Designing a minibinder against ribosomal protein bL21

Our target is bacterial large ribosomal subunit protein bL21: MFAIIEVGGKQYRVTKSDTIEVEKLKVDSDKEIVLDKVLLFCAEKEVKIGQPYLKEVKVIAQVLGQFKAKKVISFKYRRRKASHSKVGHRQQLTRLKIKEIKSG

Our starting design is a helical minibinder of 85 residues: GLEEDRRYYRRIIRSLRELARRVKSKEVKRLANRLIRVVERAFRKRADVDYRKIDLNVDALADLKTPEMRLKILRFLVREVRAAQ

Modelled complex:
């Protein structure tokens, strides 16, 4: 059993107990949230496909925390005979644990 | 970008070819090959296809229990790619 969900314009394949890292959401840690943009749901013998979303499917997730991803060196350094500075860029992420996928 | 799209495109084609080789269902095999042709055409024509989304659905095909479930997703993907052209 799994779902494909959309969060922050990106899609994720999820199952119960998965941990995913999505673009930062303005939510408090330790809260449960509902991810309601579900594109596809697959149970043992059933597939439901959203047009574009399945309103009957809900994905319950617990917010584990906010963090920054590993540094990515920016193009500013690569372009520069005139500048030797490196610009570190770290994408802000929210870590979610998938608690339950409800259909119906 | 184009580089990211090309990466997903290559993964899609590789995954579908592998699926077509391994499955017993003739109908799944035929539809997987059809999706390959549709995706290749879309990529050549620079169609506005969300290759990351297509890749996620193609990757899921290996984990499905029945040919019928695979066919449902494959039919959906053919339609999605065609609609983007």
């Amino acid at each position: 059993m799994f779902a494909i969900i959309e969060v922050g314009g990106k899609q994720y394949r999820v199952t119960k107990s998965d941990t995913i890292e999505v673009e930062k959401l303005k939510v408090d840690s330790d809260k449960e949230i509902v991810l309601d943009k579900v594109l596809l749901f697959c149970a043992e013998k059933e597939v439901k496909i959203g047009q574009p979303y399945l309103k009957e499917v809900k994905v319950i997730a617990q917010v584990l925390g906010q963090f920054k991803a590993k540094k990515v060196i920016s193009f500013k350094y690569r372009r520069r005979k005139a500048s030797h500075s490196k610009v570190g860029h770290r994408q802000q992420l929210t870590r979610l644990k998938i608690k339950e996928i409800k259909s119906g | 970008g184009l580089e990211e799209d090309r990466r997903y495109y290559r993964r899609i084609i590789r995954s579908l070819r592998e699926l077509a080789r391994r499955v017993k269902s003739k109908e799944v095999k035929r539809l997987a090959n059809r999706l390959i042709r549709v995706v290749e055409r879309a990529f050549r024509k620079r169609a506005d296809v969300d290759y990351r989304k297509i890749d996620l659905n193609v990757d899921a095909l290996a984990d499905l229990k029945t040919p019928e479930m695979r066919l449902k997703i494959l039919r959906f993907l053919v339609r999605e790619v065609r609609a983007a052209q």

Every structure and every effect on binding here is computed rather than measured.

The site lies mostly on the target's strands, where hydrophobic Phe2, Ile4, Leu39, Leu40, Val47 and Ile49 accompany polar Gln11 and Arg13. The binder faces them with its third and fourth helices and the connecting loop.

We begin in helix 3, changing Arg52 to Asp and Ala60 to Asp, and predicted affinity falls sharply. Binder Arg52 had hydrogen-bonded to the backbone of target Gln11, while Ala60 lay against target Phe2 and Arg13. The variant cannot be placed reliably, but burying a charge beside Phe2 is a plausible cost.

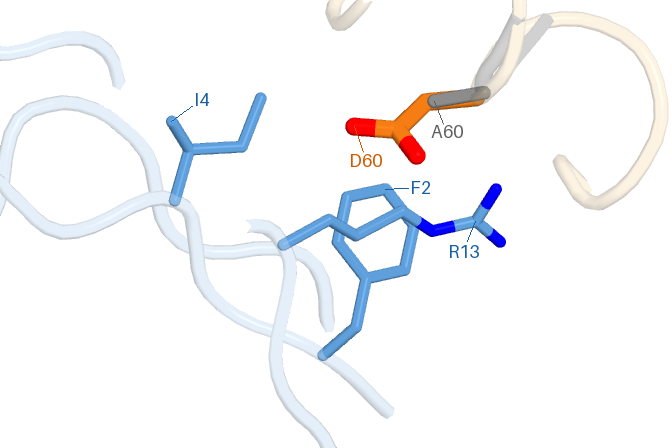
Ala60 to Asp, laid onto the earlier pose, with the old side chain gray, the new one orange, and target Phe2, Ile4 and Arg13 blue. Dashes in these pictures mark polar contacts in a single prediction; some don't hold up in repeat predictions, and the text doesn't count them.

If we instead change Tyr51 to Trp and Lys53 to Gln, the binder is predicted to bind more strongly. Position 53 rests against target Gln11 either way, and neither ring at 51 touches the target consistently, so the contacts leave the gain unexplained. We keep both changes.

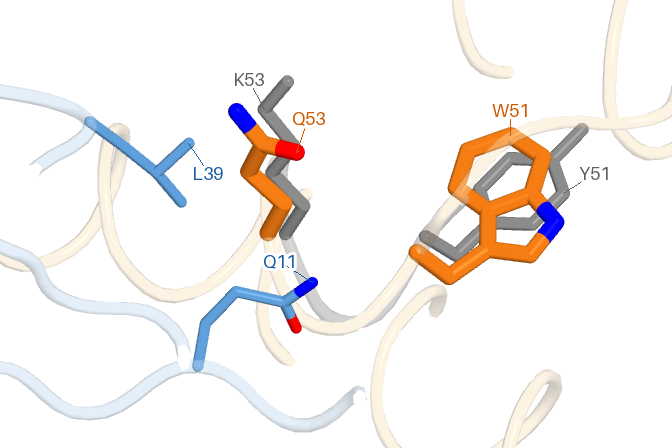
Lys53 to Gln and Tyr51 to Trp, with target Gln11 and Leu39.

Following Asp50 to Asn and Arg52 to Gln, the modelled complex shows greatly impaired binding. Binder Gln52 preserves the backbone hydrogen bond to target Gln11, but loop position 50 loses its own bond to that residue, which may contribute. We set this design aside.

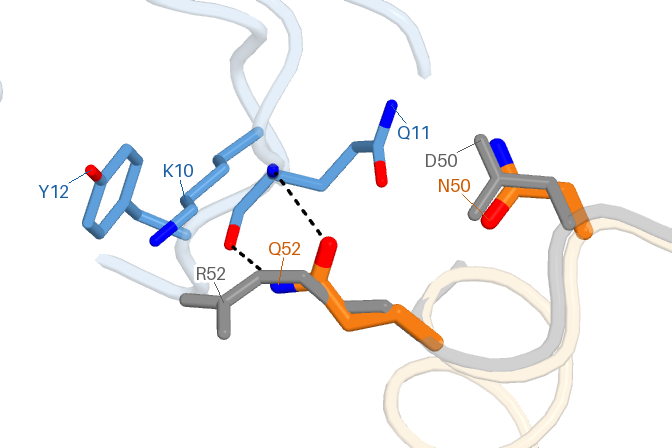
Arg52 to Gln and Asp50 to Asn, with target Lys10, Gln11 and Tyr12.

For Asp50 to Asn, Arg52 to Asn, Asn57 to Phe and Asp63 to Glu, we compute tighter binding. Both new asparagines hydrogen-bond to target Gln11, so Asn50 can work in this company. Glu63 maintains the salt bridge to target Arg13, though binder Asp59 loses its own. Where Asn57 only grazed the surface, Phe57 covers target Ile4, Leu39 and Leu40. Burying that greasy patch probably helps, though no change is isolated. All four go forward.

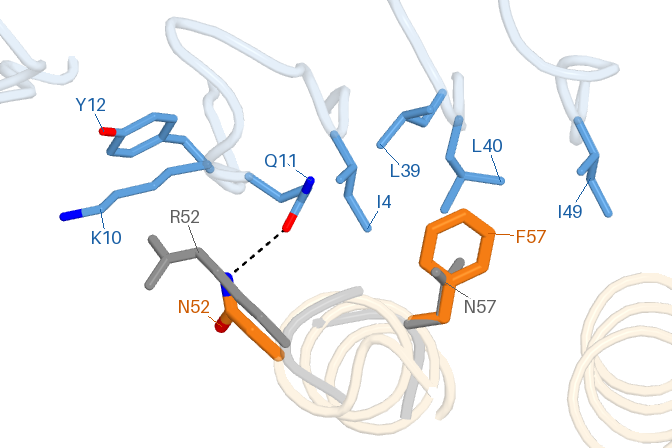
Asn57 to Phe and Arg52 to Asn, with target Ile4, Gln11, Leu39 and Leu40.

With Phe57 to Met, Glu63 to Tyr, Met69 to Ala and Phe76 to Val, predicted recognition is far poorer than in the best design so far. Met57 reaches only target Leu40, and Tyr63 finds new contacts but gives up the salt bridge. In helix 4, Val76 still meets target Ile49, while Ala69 largely abandons target Glu44 through Val47. The smaller side chains likely leave too much uncovered.

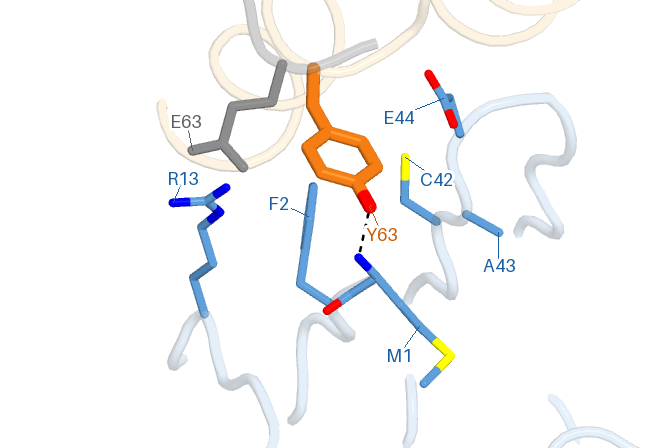
Glu63 to Tyr, with target Met1, Phe2, Arg13 and Cys42 through Glu44.

Next come Asn52 to His and Thr66 to Trp, and the predicted verdict is a roughly equivalent binder. His52 loses the hydrogen bond to target Gln11, while Trp66 in the loop settles against target Lys45. These effects may cancel, or both may be small. Neither change is kept.

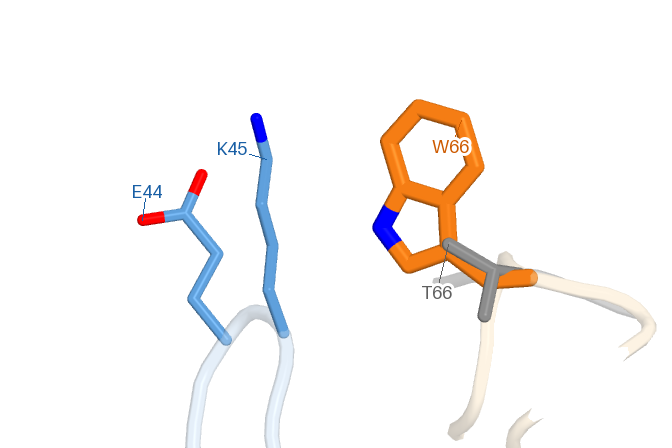
Thr66 to Trp, with target Glu44 and Lys45.

Changing Leu56 to Phe, Ala60 to Val, Lys72 to Gly and Ile73 to Val brings a large loss of predicted affinity. The bulkier helix 3 residues touch more of the target, but Gly72 loses the hydrogen bond to target Val47's backbone, and Val73 scarcely reaches target Leu40 and Val47. Helix 4 probably loosens its hold, and glycine may also destabilize it.

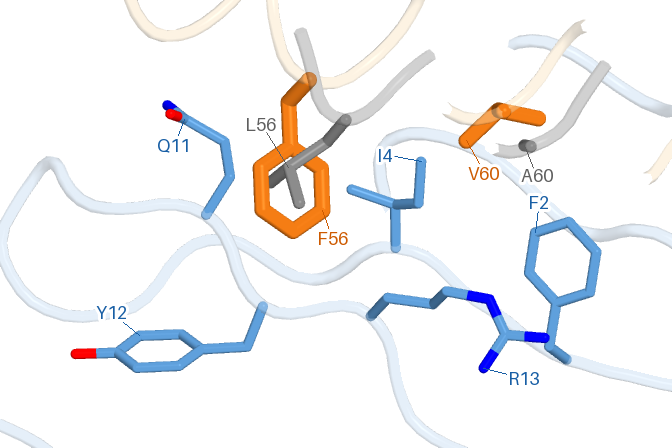
Leu56 to Phe and Ala60 to Val, with target Phe2, Ile4 and Gln11 through Arg13.

If we change Phe57 to Val and Glu63 to Ile, the binder is expected to bind much less strongly. No dependable pose emerges. Valine is presumably too short to span target Ile4, Leu39 and Leu40, and isoleucine cannot form a salt bridge with target Arg13.

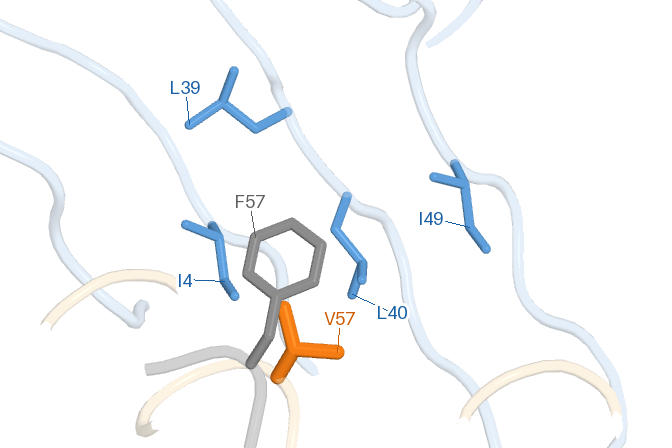
Phe57 to Val, with target Ile4, Leu39, Leu40 and Ile49.

Following Gln53 to Lys and Asp59 to Ala, the modelled complex shows improved binding. The restored lysine lies against target Gln11 and Leu39, as glutamine did, and position 59 has no lasting contact before or after. Binder Glu63 now also touches target Phe2. Alanine may steady helix 3, but the contacts offer little explanation. This becomes the best design so far.

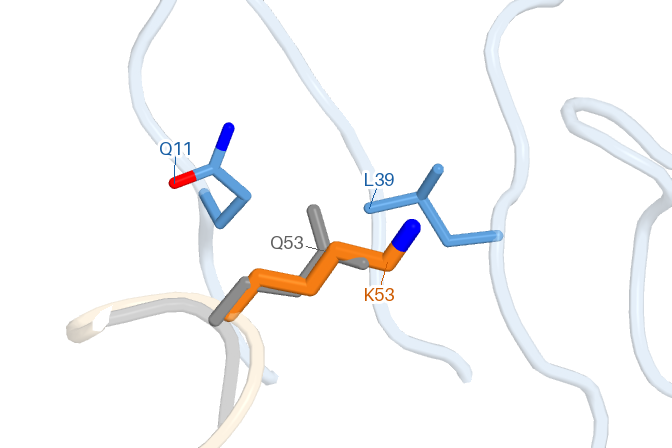
Gln53 to Lys, with target Gln11 and Leu39.

For Leu2 to Ser, Tyr8 to Asn, Asn33 to Leu and Trp51 to Tyr, computed binding is essentially unaltered. These binder positions, spread over the first three helices, have no stable hold on the target in either version. We carry none of the changes forward.

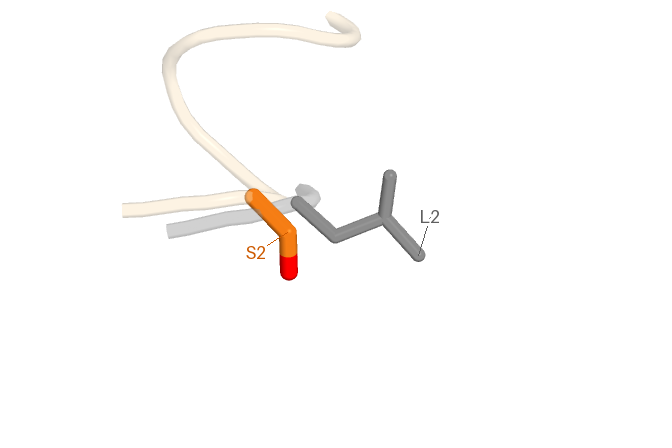
Leu2 to Ser, with no target residue near enough to draw.

With Asn52 to Arg, Phe57 to Lys, Glu63 to Ser and Lys65 to Pro, predicted recognition is much poorer. Positions 52 and 57 disengage, Ser63 lacks the salt bridge to target Arg13, and position 65 stays marginal. A charged lysine seems ill suited to the hydrophobic patch that Phe57 covered.

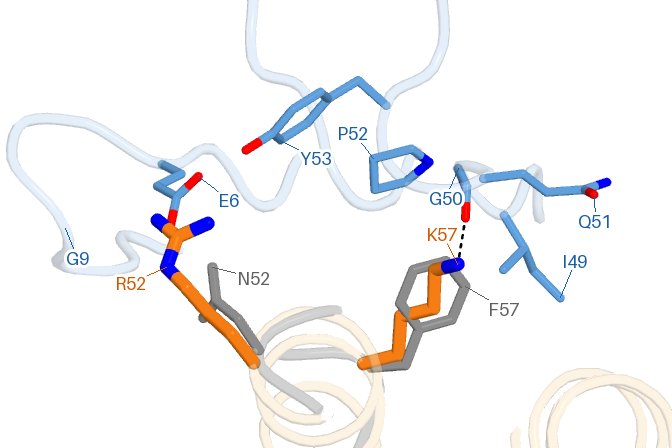
Phe57 to Lys and Asn52 to Arg, with the old binder laid onto the new pose near target Glu6, Gly9 and Ile49 through Tyr53.

Now take Leu56 to Gln and Lys65 to Ile. The predicted verdict is a severely impaired binder. Leu56 had nestled against target Ile4, Gln11 and Tyr12. Gln56 drops Tyr12 and hydrogen-bonds to target Arg13, while Ile65 leans on target Glu44. The new bond may not repay the cost of taking a polar amide out of water.

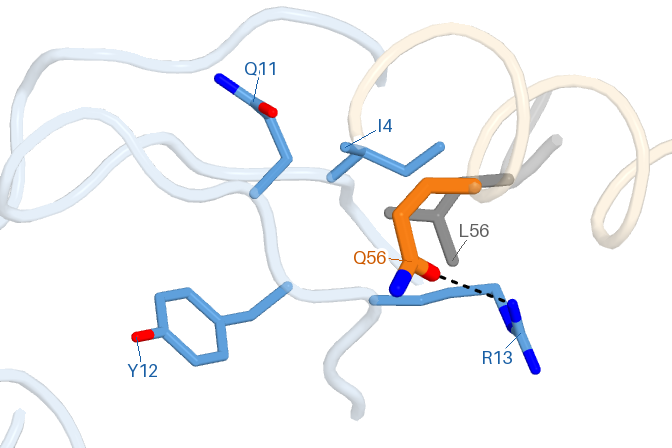
Leu56 to Gln, with target Ile4, Gln11, Tyr12 and Arg13.

Changing Asn52 to Leu and Ala60 to Val leaves predicted affinity about level. Leu52 trades hydrogen bonds to target Gln11 for packing, and Val60 meets target Phe2 as alanine did. Those bonds therefore look dispensable, and valine looks tolerable at 60. The best design so far stands.

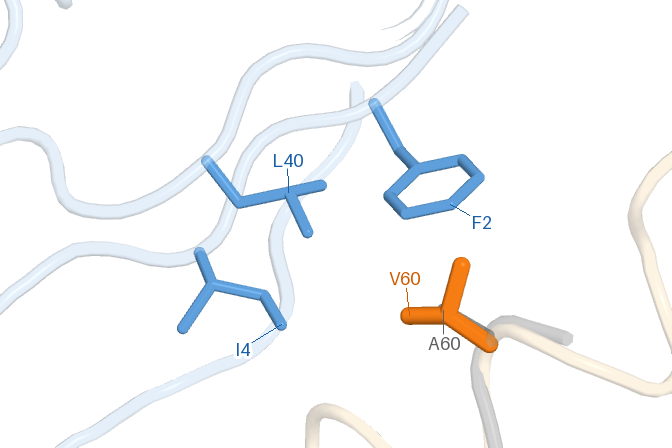
Ala60 to Val, with target Phe2, Ile4 and Leu40.

If we change Asn52 to Thr and Leu64 to Phe, the binder is predicted to bind less strongly. Thr52 only brushes target Gln11, though the same was tolerated with histidine. Phe64 extends from the loop beyond target Cys42 to Phe2 and Val47, while binder Ile73 shifts from target Leu40 to Ile49. The ring may be nudging helix 4 out of place.

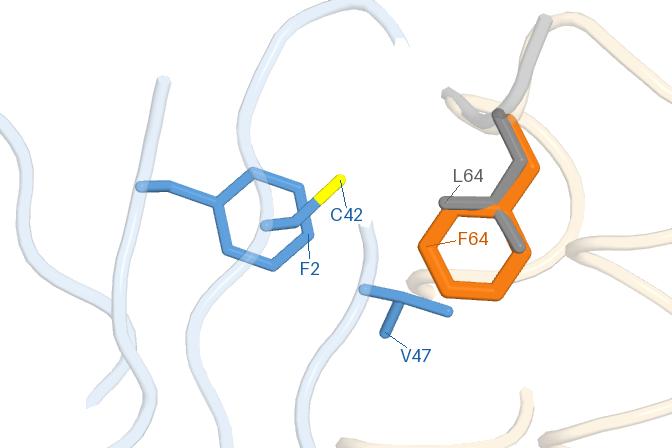
Leu64 to Phe, with target Phe2, Cys42 and Val47.

Following Asn50 to Glu, Leu64 to Ala, Ile73 to Phe and Phe76 to Pro, predicted binding is badly impaired. The old residues engaged target Gln11, Cys42, Leu40, Val47 and Ile49, but the new arrangement is too uncertain to read. Proline inside helix 4 is one suspect, since it interrupts backbone hydrogen bonding.

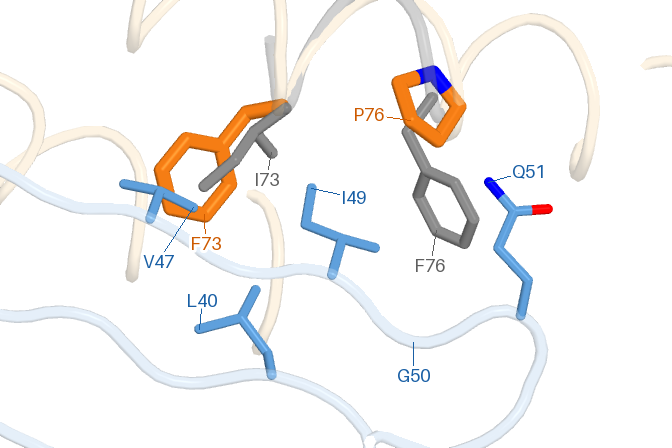
Ile73 to Phe and Phe76 to Pro, with target Leu40, Val47 and Ile49.

For Glu63 to Gln and Arg79 to Pro, we compute about the same binding. Gln63 replaces the salt bridge to target Arg13 with a hydrogen bond, suggesting that a neutral polar partner suffices. Position 79, late in helix 4, makes no steady contact either way. Neither change is adopted.

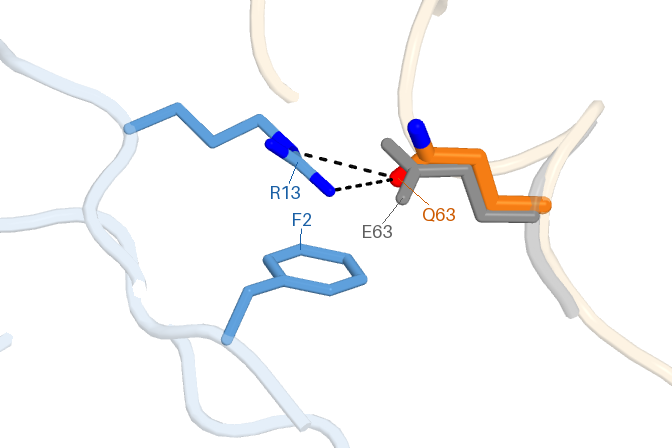
Glu63 to Gln, with target Phe2 and Arg13.

With Phe57 to Trp, Lys65 to Tyr, Lys72 to Trp and Phe76 to Thr, predicted recognition is far poorer than in the best design so far. Without a trustworthy pose, we can only infer that the tryptophans crowd target Leu40 and Val47, or that threonine covers target Ile49 poorly.

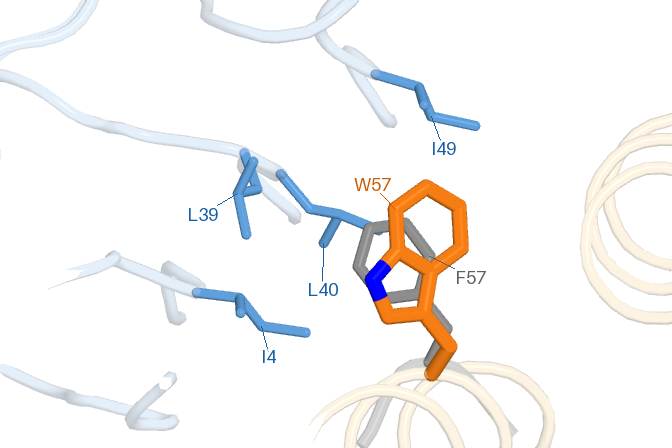
Phe57 to Trp, with target Ile4, Leu39, Leu40 and Ile49.

The best design overall carries Asp50 to Asn, Tyr51 to Trp, Arg52 to Asn, Asn57 to Phe, Asp59 to Ala and Asp63 to Glu. Its interface is confidently modelled, and its predicted binding is far better than at the start.

Here is its sequence: GLEEDRRYYRRIIRSLRELARRVKSKEVKRLANRLIRVVERAFRKRADVNWNKIDLFVAALAELKTPEMRLKILRFLVREVRAAQ

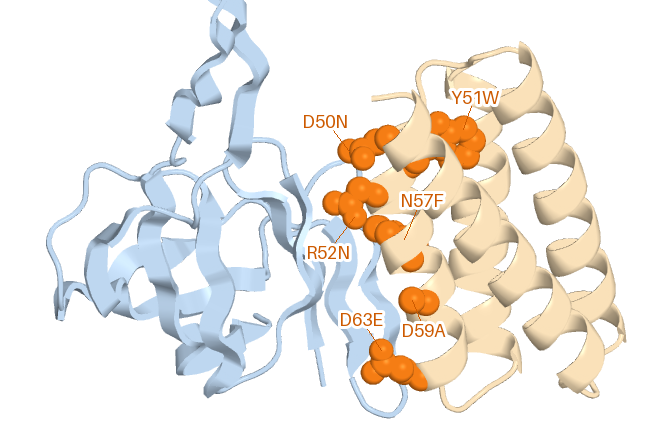
The final complex, with the target pale blue, the binder pale orange, and side chains that differ from the start as orange spheres.

So what does this target want? The predictions favor a hydrophobic center on helix 3, with Leu56 against target Ile4 and Tyr12, Phe57 across Ile4, Leu39 and Leu40, and a small nonpolar residue at 60 beside Phe2. Binder Leu64, Met69, Ile73 and Phe76 extend that cover over target Cys42, Val47 and Ile49, while Lys72 bonds to Val47's backbone. On the polar side, they favor Glu or Gln at 63 facing target Arg13, with binder Asn50, Lys53 and a more tolerant position 52 around target Gln11.

They disfavor charged or polar replacements in the center, shrinking or overfilling the main packing positions, and helix breakers at contact sites. Because the changes always came in groups, each of these preferences remains an inference.